# Designing a minibinder against the HigA antidote protein

The target is a bacterial HigA family addiction module antidote protein.

Target sequence: MKSPLHPGCSIKENCLDPLGLNVTEAAKVLGVTRHTLSRVLNGHAAISPEMAIRLEKAGWSNAEFWLRR

Starting binder: SEMQRRAQHFVDYNVKKYNLEEASKEELDELIRELQRENRRNEKSIKEAIKEIPEMSETERALFITLMTKHLAISLLIEKLRKLQ

The predicted pose of the binder on its target:
């Protein structure tokens, strides 16, 4: 764990907690259902290429970062 | 406003999480440079999104508001870090 721009590997730590977003709000931003996002956050689903692109469009790192995870 | 509230939360969150009040000047300078670079990226994304405002979906508008919020949040964090030096 290094800095505010490199907080770790998780969407929760990188994207949600720093802005105080809950799962419902984040799902709206990413254009997915709450269920879909929850599965990714809990480790029950991988980050899809489509979600990685949406994370990048929201200004959260780039898609390559998320797909390497 | 909601945007300003989230931006202030970002500042408070990071100052606490990374113990920035005890960071060295060199660490703060490096972080400021990284934050400025990220804000230039955010500005580019915002400029691209502005071209599409008349046709934004609800999801696209949420993405845009999030980008604007991140830009403000990073700007406020840079100001905070400069005060810590």
């Amino acid at each position: 764990m290094k800095s505010p721009l490199h907080p770790g590997c998780s969407i929760k730590e990188n994207c949600l907690d720093p802005l105080g977003l809950n799962v419902t709000e984040a799902a709206k931003v990413l254009g997915v259902t709450r269920h879909t996002l929850s599965r990714v956050l809990n480790g029950h689903a991988a980050i899809s290429p489509e979600m990685a692109i949406r994370l990048e469009k929201a200004g959260w790192s780039n898609a390559e970062f998320w797909l390497r995870r | 406003s909601e945007m300003q509230r989230r931006a202030q939360h970002f500042v408070d969150y990071n100052v606490k999480k990374y113990n920035l009040e005890e960071a060295s000047k060199e660490e703060l300078d490096e972080l400021i440079r990284e934050l400025q670079r990220e804000n230039r990226r955010n500005e580019k994304s915002i400029k691209e999104a502005i071209k599409e405002i008349p046709e934004m979906s609800e999801t696209e508008r949420a993405l845009f508001i999030t980008l604007m919020t991140k830009h403000l949040a990073i700007s406020l964090l840079i100001e905070k870090l400069r005060k810590l030096q």

All structures and binding effects here are predicted by computer, and none has been measured.

## The target's P18, V29 and W60 surfaces

Step 1 is F10M+K17G+K70Q. The binder's F10 rests on target P18 and L19, K17 forms a salt bridge with target E13, and K70 touches target G59 and W60. Predicted affinity falls sharply, and no reliable pose emerges. An aromatic ring and two positive charges disappear together, so no single replacement can be blamed. The starting sequence remains the working design.

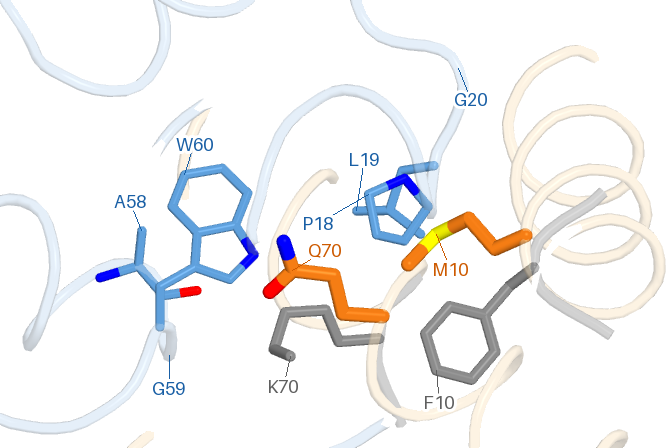
F10M and K70Q overlaid on the earlier pose near target P18, L19, G59 and W60, with old side chains gray, new ones orange and target residues blue. These views use one predicted model apiece and draw its polar contacts as dashes; a bond that most other predictions lack is treated as absent in the text.

Step 2, A62L, enlarges a helix 3 alanine that touches target V29. The variant is predicted to bind more tightly and becomes the working design. Leucine reaches target K28 as well as V29, and the added nonpolar contact probably outweighs a lost salt bridge between binder E58 and target K28.

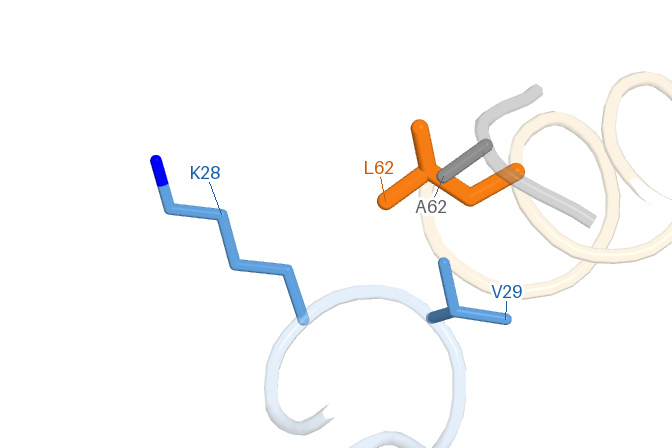
A62L beside target K28 and V29.

Step 3 tries R6K+H9I+Y13R+L35P. The binder's R6 hydrogen-bonds to the backbone of target L19 and G20 and pairs with E25. Binder H9 and Y13 contact target D17, while L35 touches target L5. Predicted affinity falls steeply, leaving no dependable pose. Lysine has fewer hydrogen-bond donors than arginine, isoleucine's side chain has none, and proline may disrupt helix 2. The working design stands.

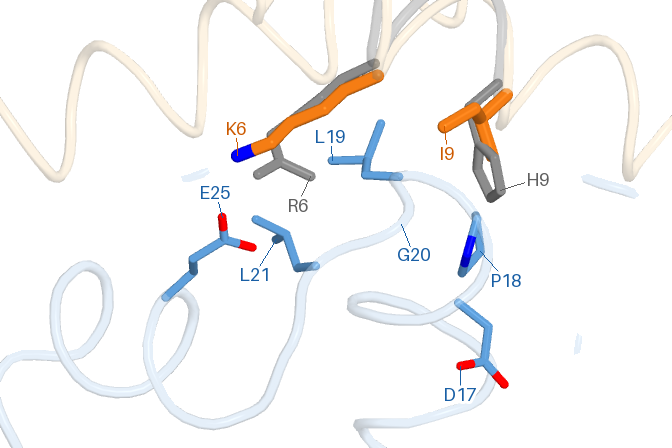
R6K and H9I overlaid on the earlier pose along target D17 to L21 and E25.

Step 4, L62F+L67F+L77W, puts aromatic rings where binder leucines meet target K28 and V29, A58, and P4, respectively. This version is predicted to bind far more weakly and is dropped. Its placement is uncertain, perhaps because the rings crowd the face of helix 3.

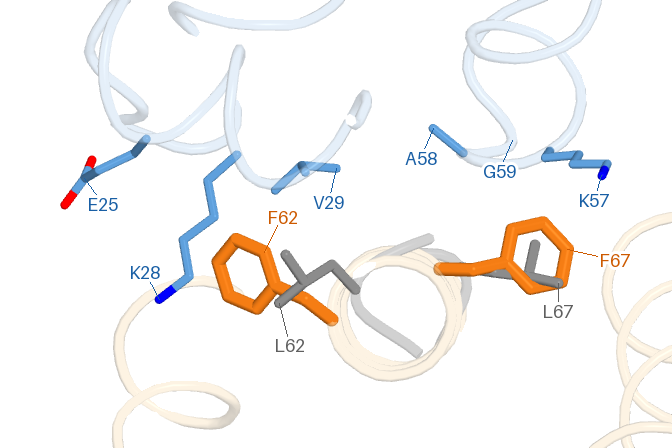
L62F and L67F near target K28, V29, A58 and G59.

Step 5 combines F10Y+K17R+L31V+K70I. Binder F10 lies on target P18 and L19, K17 pairs with target E13, L31 touches target P4, and K70 contacts target W60 and the G59 backbone. Predicted affinity rises, and all four replacements enter the working design.

Binder Y10 and V31 keep their predecessors' contacts. R17 retains the salt bridge and adds hydrogen bonds to target N14 and the E13 backbone. I70 gives up lysine's hydrogen bond but spans target L19, G59 and W60, a patch that plausibly suits a nonpolar side chain. The credit cannot be divided among them.

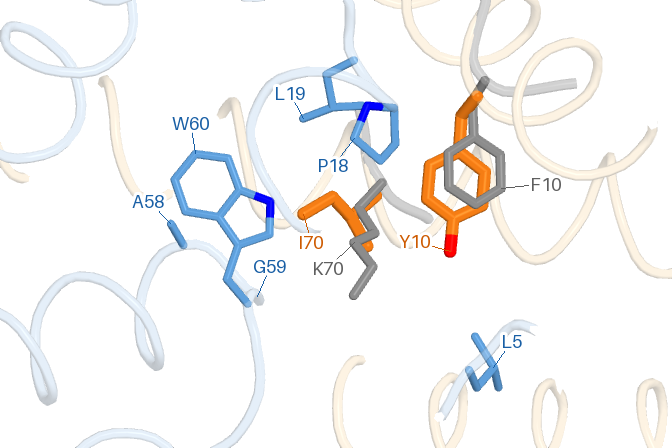
K70I and F10Y around target P18, L19, G59 and W60.

## The target's N-terminus and the flanks of the site

Step 6 is L20F, at a binder loop residue touching target M1. Predicted affinity is essentially unchanged, so leucine stays. The ring also reaches target P4, but binder V31 loses its contact there, so the gain and loss may cancel.

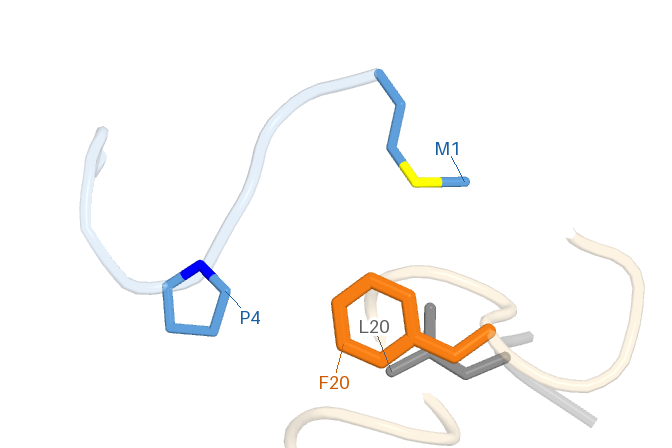
L20F beside target M1 and P4.

Step 7, Y10E, replaces the binder tyrosine lying against target P18 and L19. Predicted affinity falls drastically, no credible pose is found, and tyrosine is kept. This lone replacement shows how sensitive the position is. Glutamate probably covers these nonpolar residues poorly and is costly to bury.

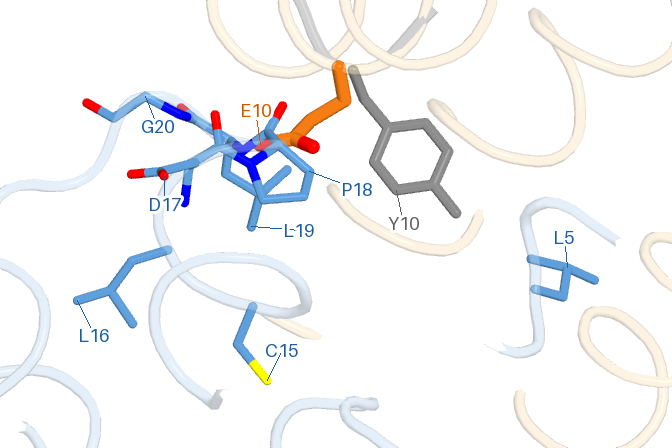
Y10E overlaid on the earlier pose near target D17, P18 and L19.

Step 8 brings Y18H+S45Q+L63P. Binder Y18 contacts target P4, S45 has no lasting partner, and L63 touches target V29, R54, K57 and A58. The result is predicted to bind more tightly and takes over as the working design.

Binder H18 makes no persistent contact, while Q45 gains a hydrogen bond to the target's E56 backbone. P63 still meets target V29, K57 and A58, and lying near the start of helix 3 may make proline tolerable. The new hydrogen bond could help, though it is not tested alone, and the P4 contact appears dispensable.

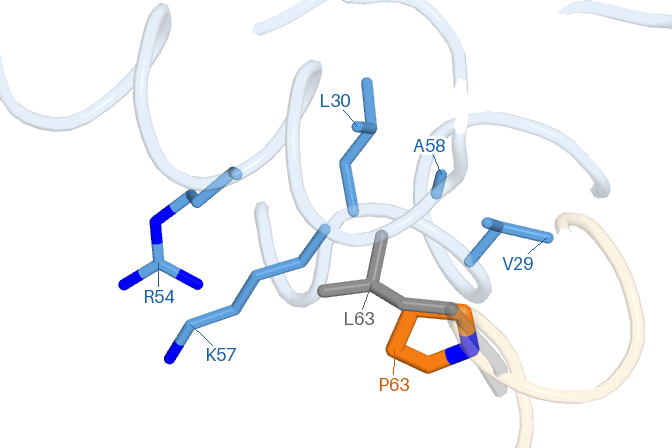
L63P among target V29, R54, K57 and A58.

## Helix 2 and the target's C-terminal half

Step 9 is R6H+E30Y+E38M+Q45F. Binder R6 engages target L19 through L21 and E25, E30 has no steady partner, E38 grazes target G59, and Q45 bonds to the target's E56 backbone. Predicted affinity falls a long way, and the variant is discarded.

Binder Y30 and M38 now reach target F65. However, H6 keeps only the hydrogen bond to target L19, and F45 merely brushes E56. The new nonpolar contacts apparently cannot repay the lost polar ones.

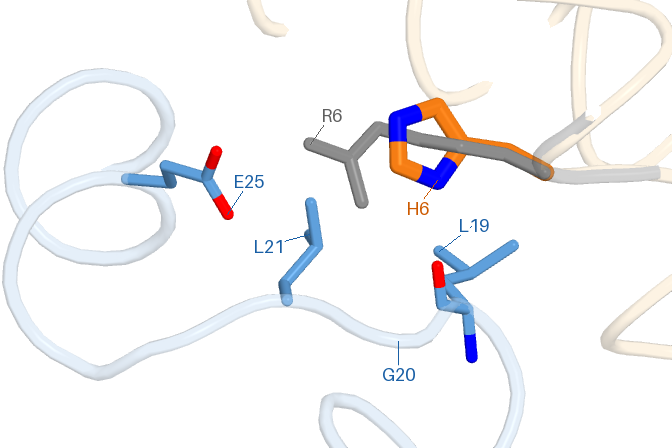
R6H beside target L19, G20, L21 and E25.

Step 10 tests E34R+L35Q+E38W+I70A. Binder E34 and L35 now lack regular partners, E38 skims target G59, and I70 covers target L19, G59 and W60. The variant is predicted to bind much more weakly and is set aside.

The pose shifts, with binder Q35 on target L67, W38 on target W66 and R34 just grazing that region. Binder A70 loses hold of the target, suggesting that alanine is too short, although the helix 2 replacements may also drive the shift.

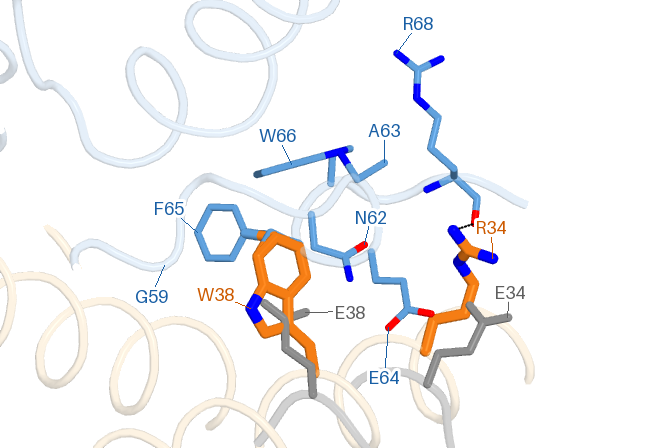
E34R and E38W near target F65, W66 and R68.

Step 11 makes V31D+L67T+I70L. Binder V31 no longer has a stable contact, L67 shares a backbone hydrogen bond with target A58, and I70 spans target L19, G59 and W60. Predicted affinity holds about level, and the working design is retained.

Binder L70 covers the same patch, T67 adds hydrogen bonds to the target backbone from K57 to G59, and D31 reaches target M1. These bonds may only compensate for displaced water.

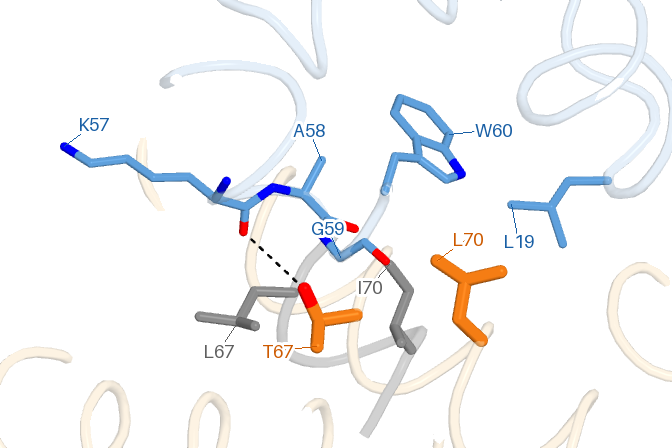
I70L and L67T near target L19 and K57 to W60.

Step 12, V31F+E34P+R41L, alters helix 2 positions with no sustained target contact. Predicted affinity hardly moves, and nothing is adopted. The new residues also stay clear of the target, which probably explains the indifference.

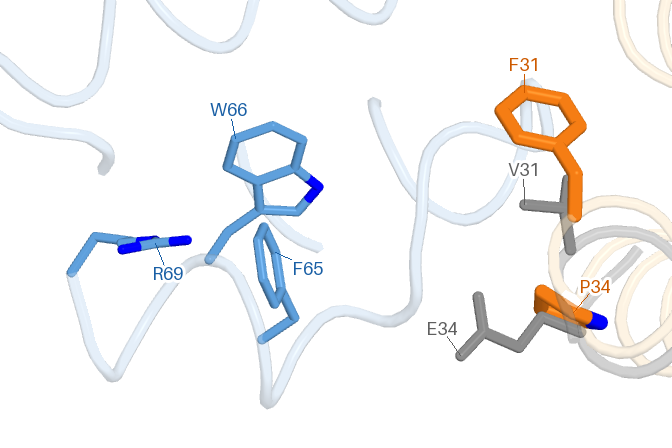
V31F and E34P with target F65, W66 and R69.

## The target loops at G20 and G59

Step 13 is V31W+R41S+L67F. Of these binder positions, only L67 holds the target, through its backbone bond to A58. Predicted affinity falls, so the working design stays.

Binder F67 keeps that bond and presses against target A58 and G59, while W31 and S41 find no partner. Meanwhile binder Q45, P63 and T66 lose contacts with target E56, K57 and A58, respectively. The ring may be nudging its neighbours away.

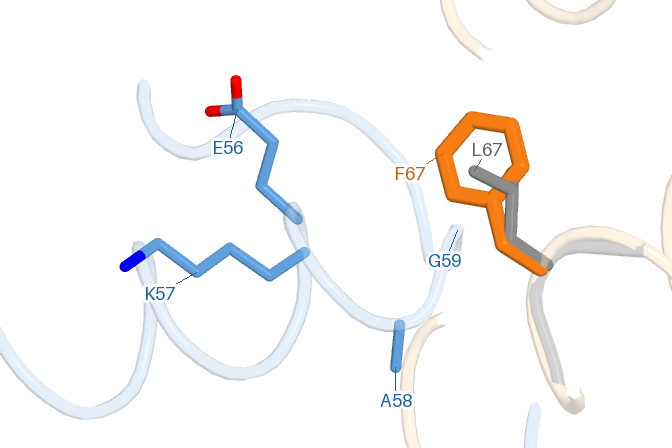
L67F beside target E56 to G59.

Step 14 introduces R6P+R17V+R41F+L77V. Binder R6 bonds to target L19, G20 and E25, and R17 to target E13 and N14, while R41 and L77 have no steady partners. The design is predicted to bind far more weakly, has no trustworthy pose and is abandoned. Losing the arginines at 6 and 17 is a likely cause, and proline may also distort helix 1.

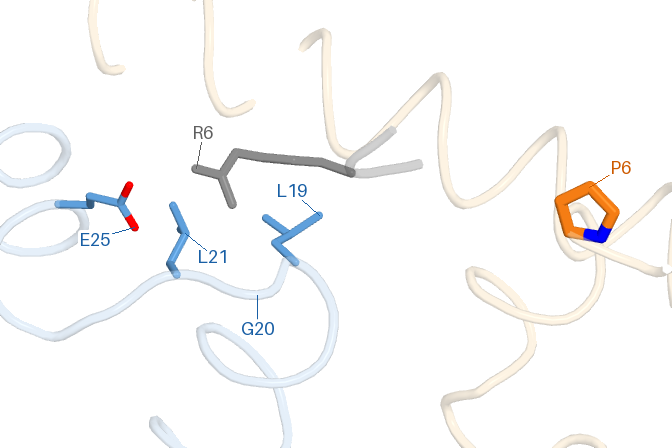
R6P overlaid on the earlier pose near target L19, G20, L21 and E25.

Step 15 is N14S+L35R+R41N+I70W. Binder N14 grazes target P18, L35 and R41 stand clear, and I70 sits on target L19, G59 and W60. Predicted affinity falls, and these replacements are left behind.

Only W70 among the new residues holds the target, extending to P18. Binder Y10 loses target L19, and binder H9 and Y13 lose hydrogen bonds to the target backbone. Tryptophan may be crowding helix 1.

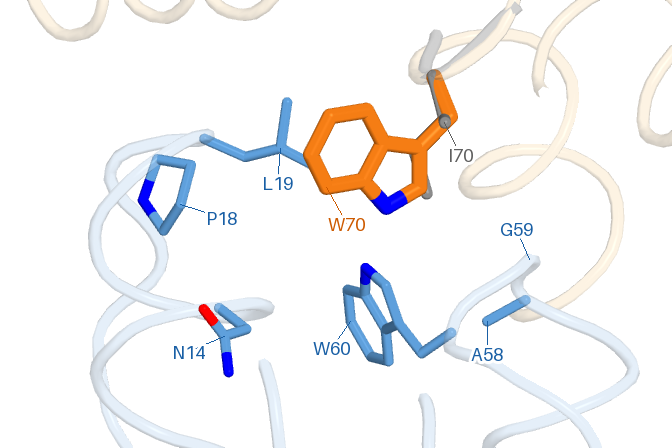
I70W among target P18, L19, G59 and W60.

Step 16 applies Q45R+L62V+I70L. Binder Q45 bonds to the target's E56 backbone, L62 touches target K28, and I70 bridges target L19, G59 and W60. Predicted affinity falls markedly, and the working design is unchanged.

Binder R45 only skims target E56, V62 touches target V29 instead of K28, and L70 retains just target G59. Since I70L appears in the neutral step 11, suspicion leans toward the other replacements or the combination.

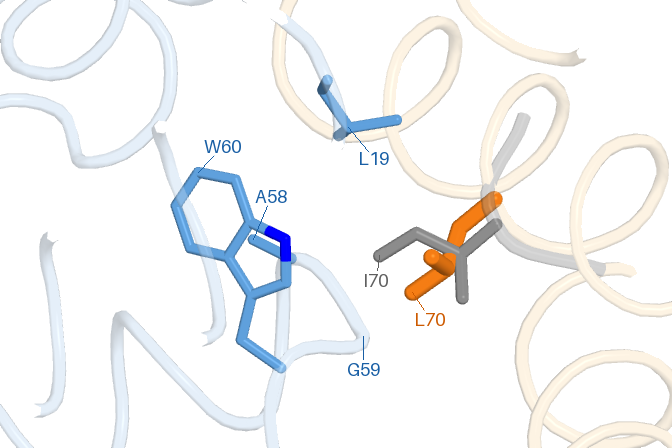
I70L near target L19, A58, G59 and W60.

## What the target wants from a binder

The best design comes from step 8 and carries F10Y+K17R+Y18H+L31V+S45Q+A62L+L63P+K70I. It is predicted to bind far more tightly than the start, with a confidently modelled interface.

Final binder: SEMQRRAQHYVDYNVKRHNLEEASKEELDEVIRELQRENRRNEKQIKEAIKEIPEMSETERLPFITLMTIHLAISLLIEKLRKLQ

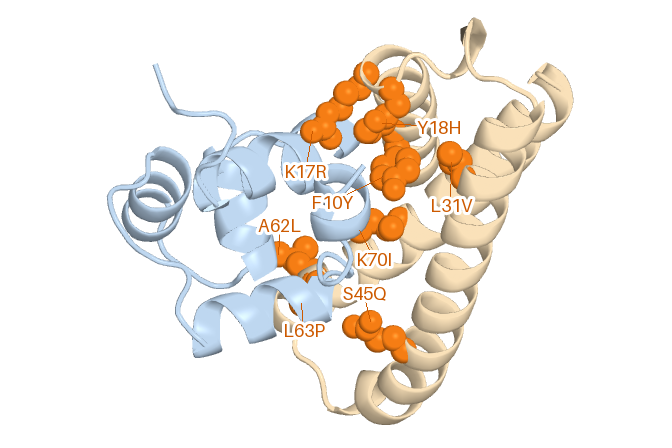
The final complex, with the target pale blue, the binder pale orange and side chains that differ from the start as orange spheres.

On binder helix 1, the predictions favor an aromatic residue at 10 against target P18 and L19, with H9 and Y13 bonding to the nearby target backbone. They favor arginines at 6 and 17, facing target E25 and E13, though neither is tested alone.

On helix 3, they favor leucine at 62 by target K28, P63 and T66 against target V29 and A58, and a medium-sized nonpolar residue at 70 over target L19, G59 and W60. Helix 2 contributes glutamine at 45, bonded to the target's E56 backbone.

The clearest thing to avoid is glutamate at binder position 10. Combined replacements also caution against aromatic rings at 62, 67 and 70, and against shrinking 62 or 70. Extra contacts with the target's N-terminus or its F65 and W66 region bring no predicted gain in the variants tried.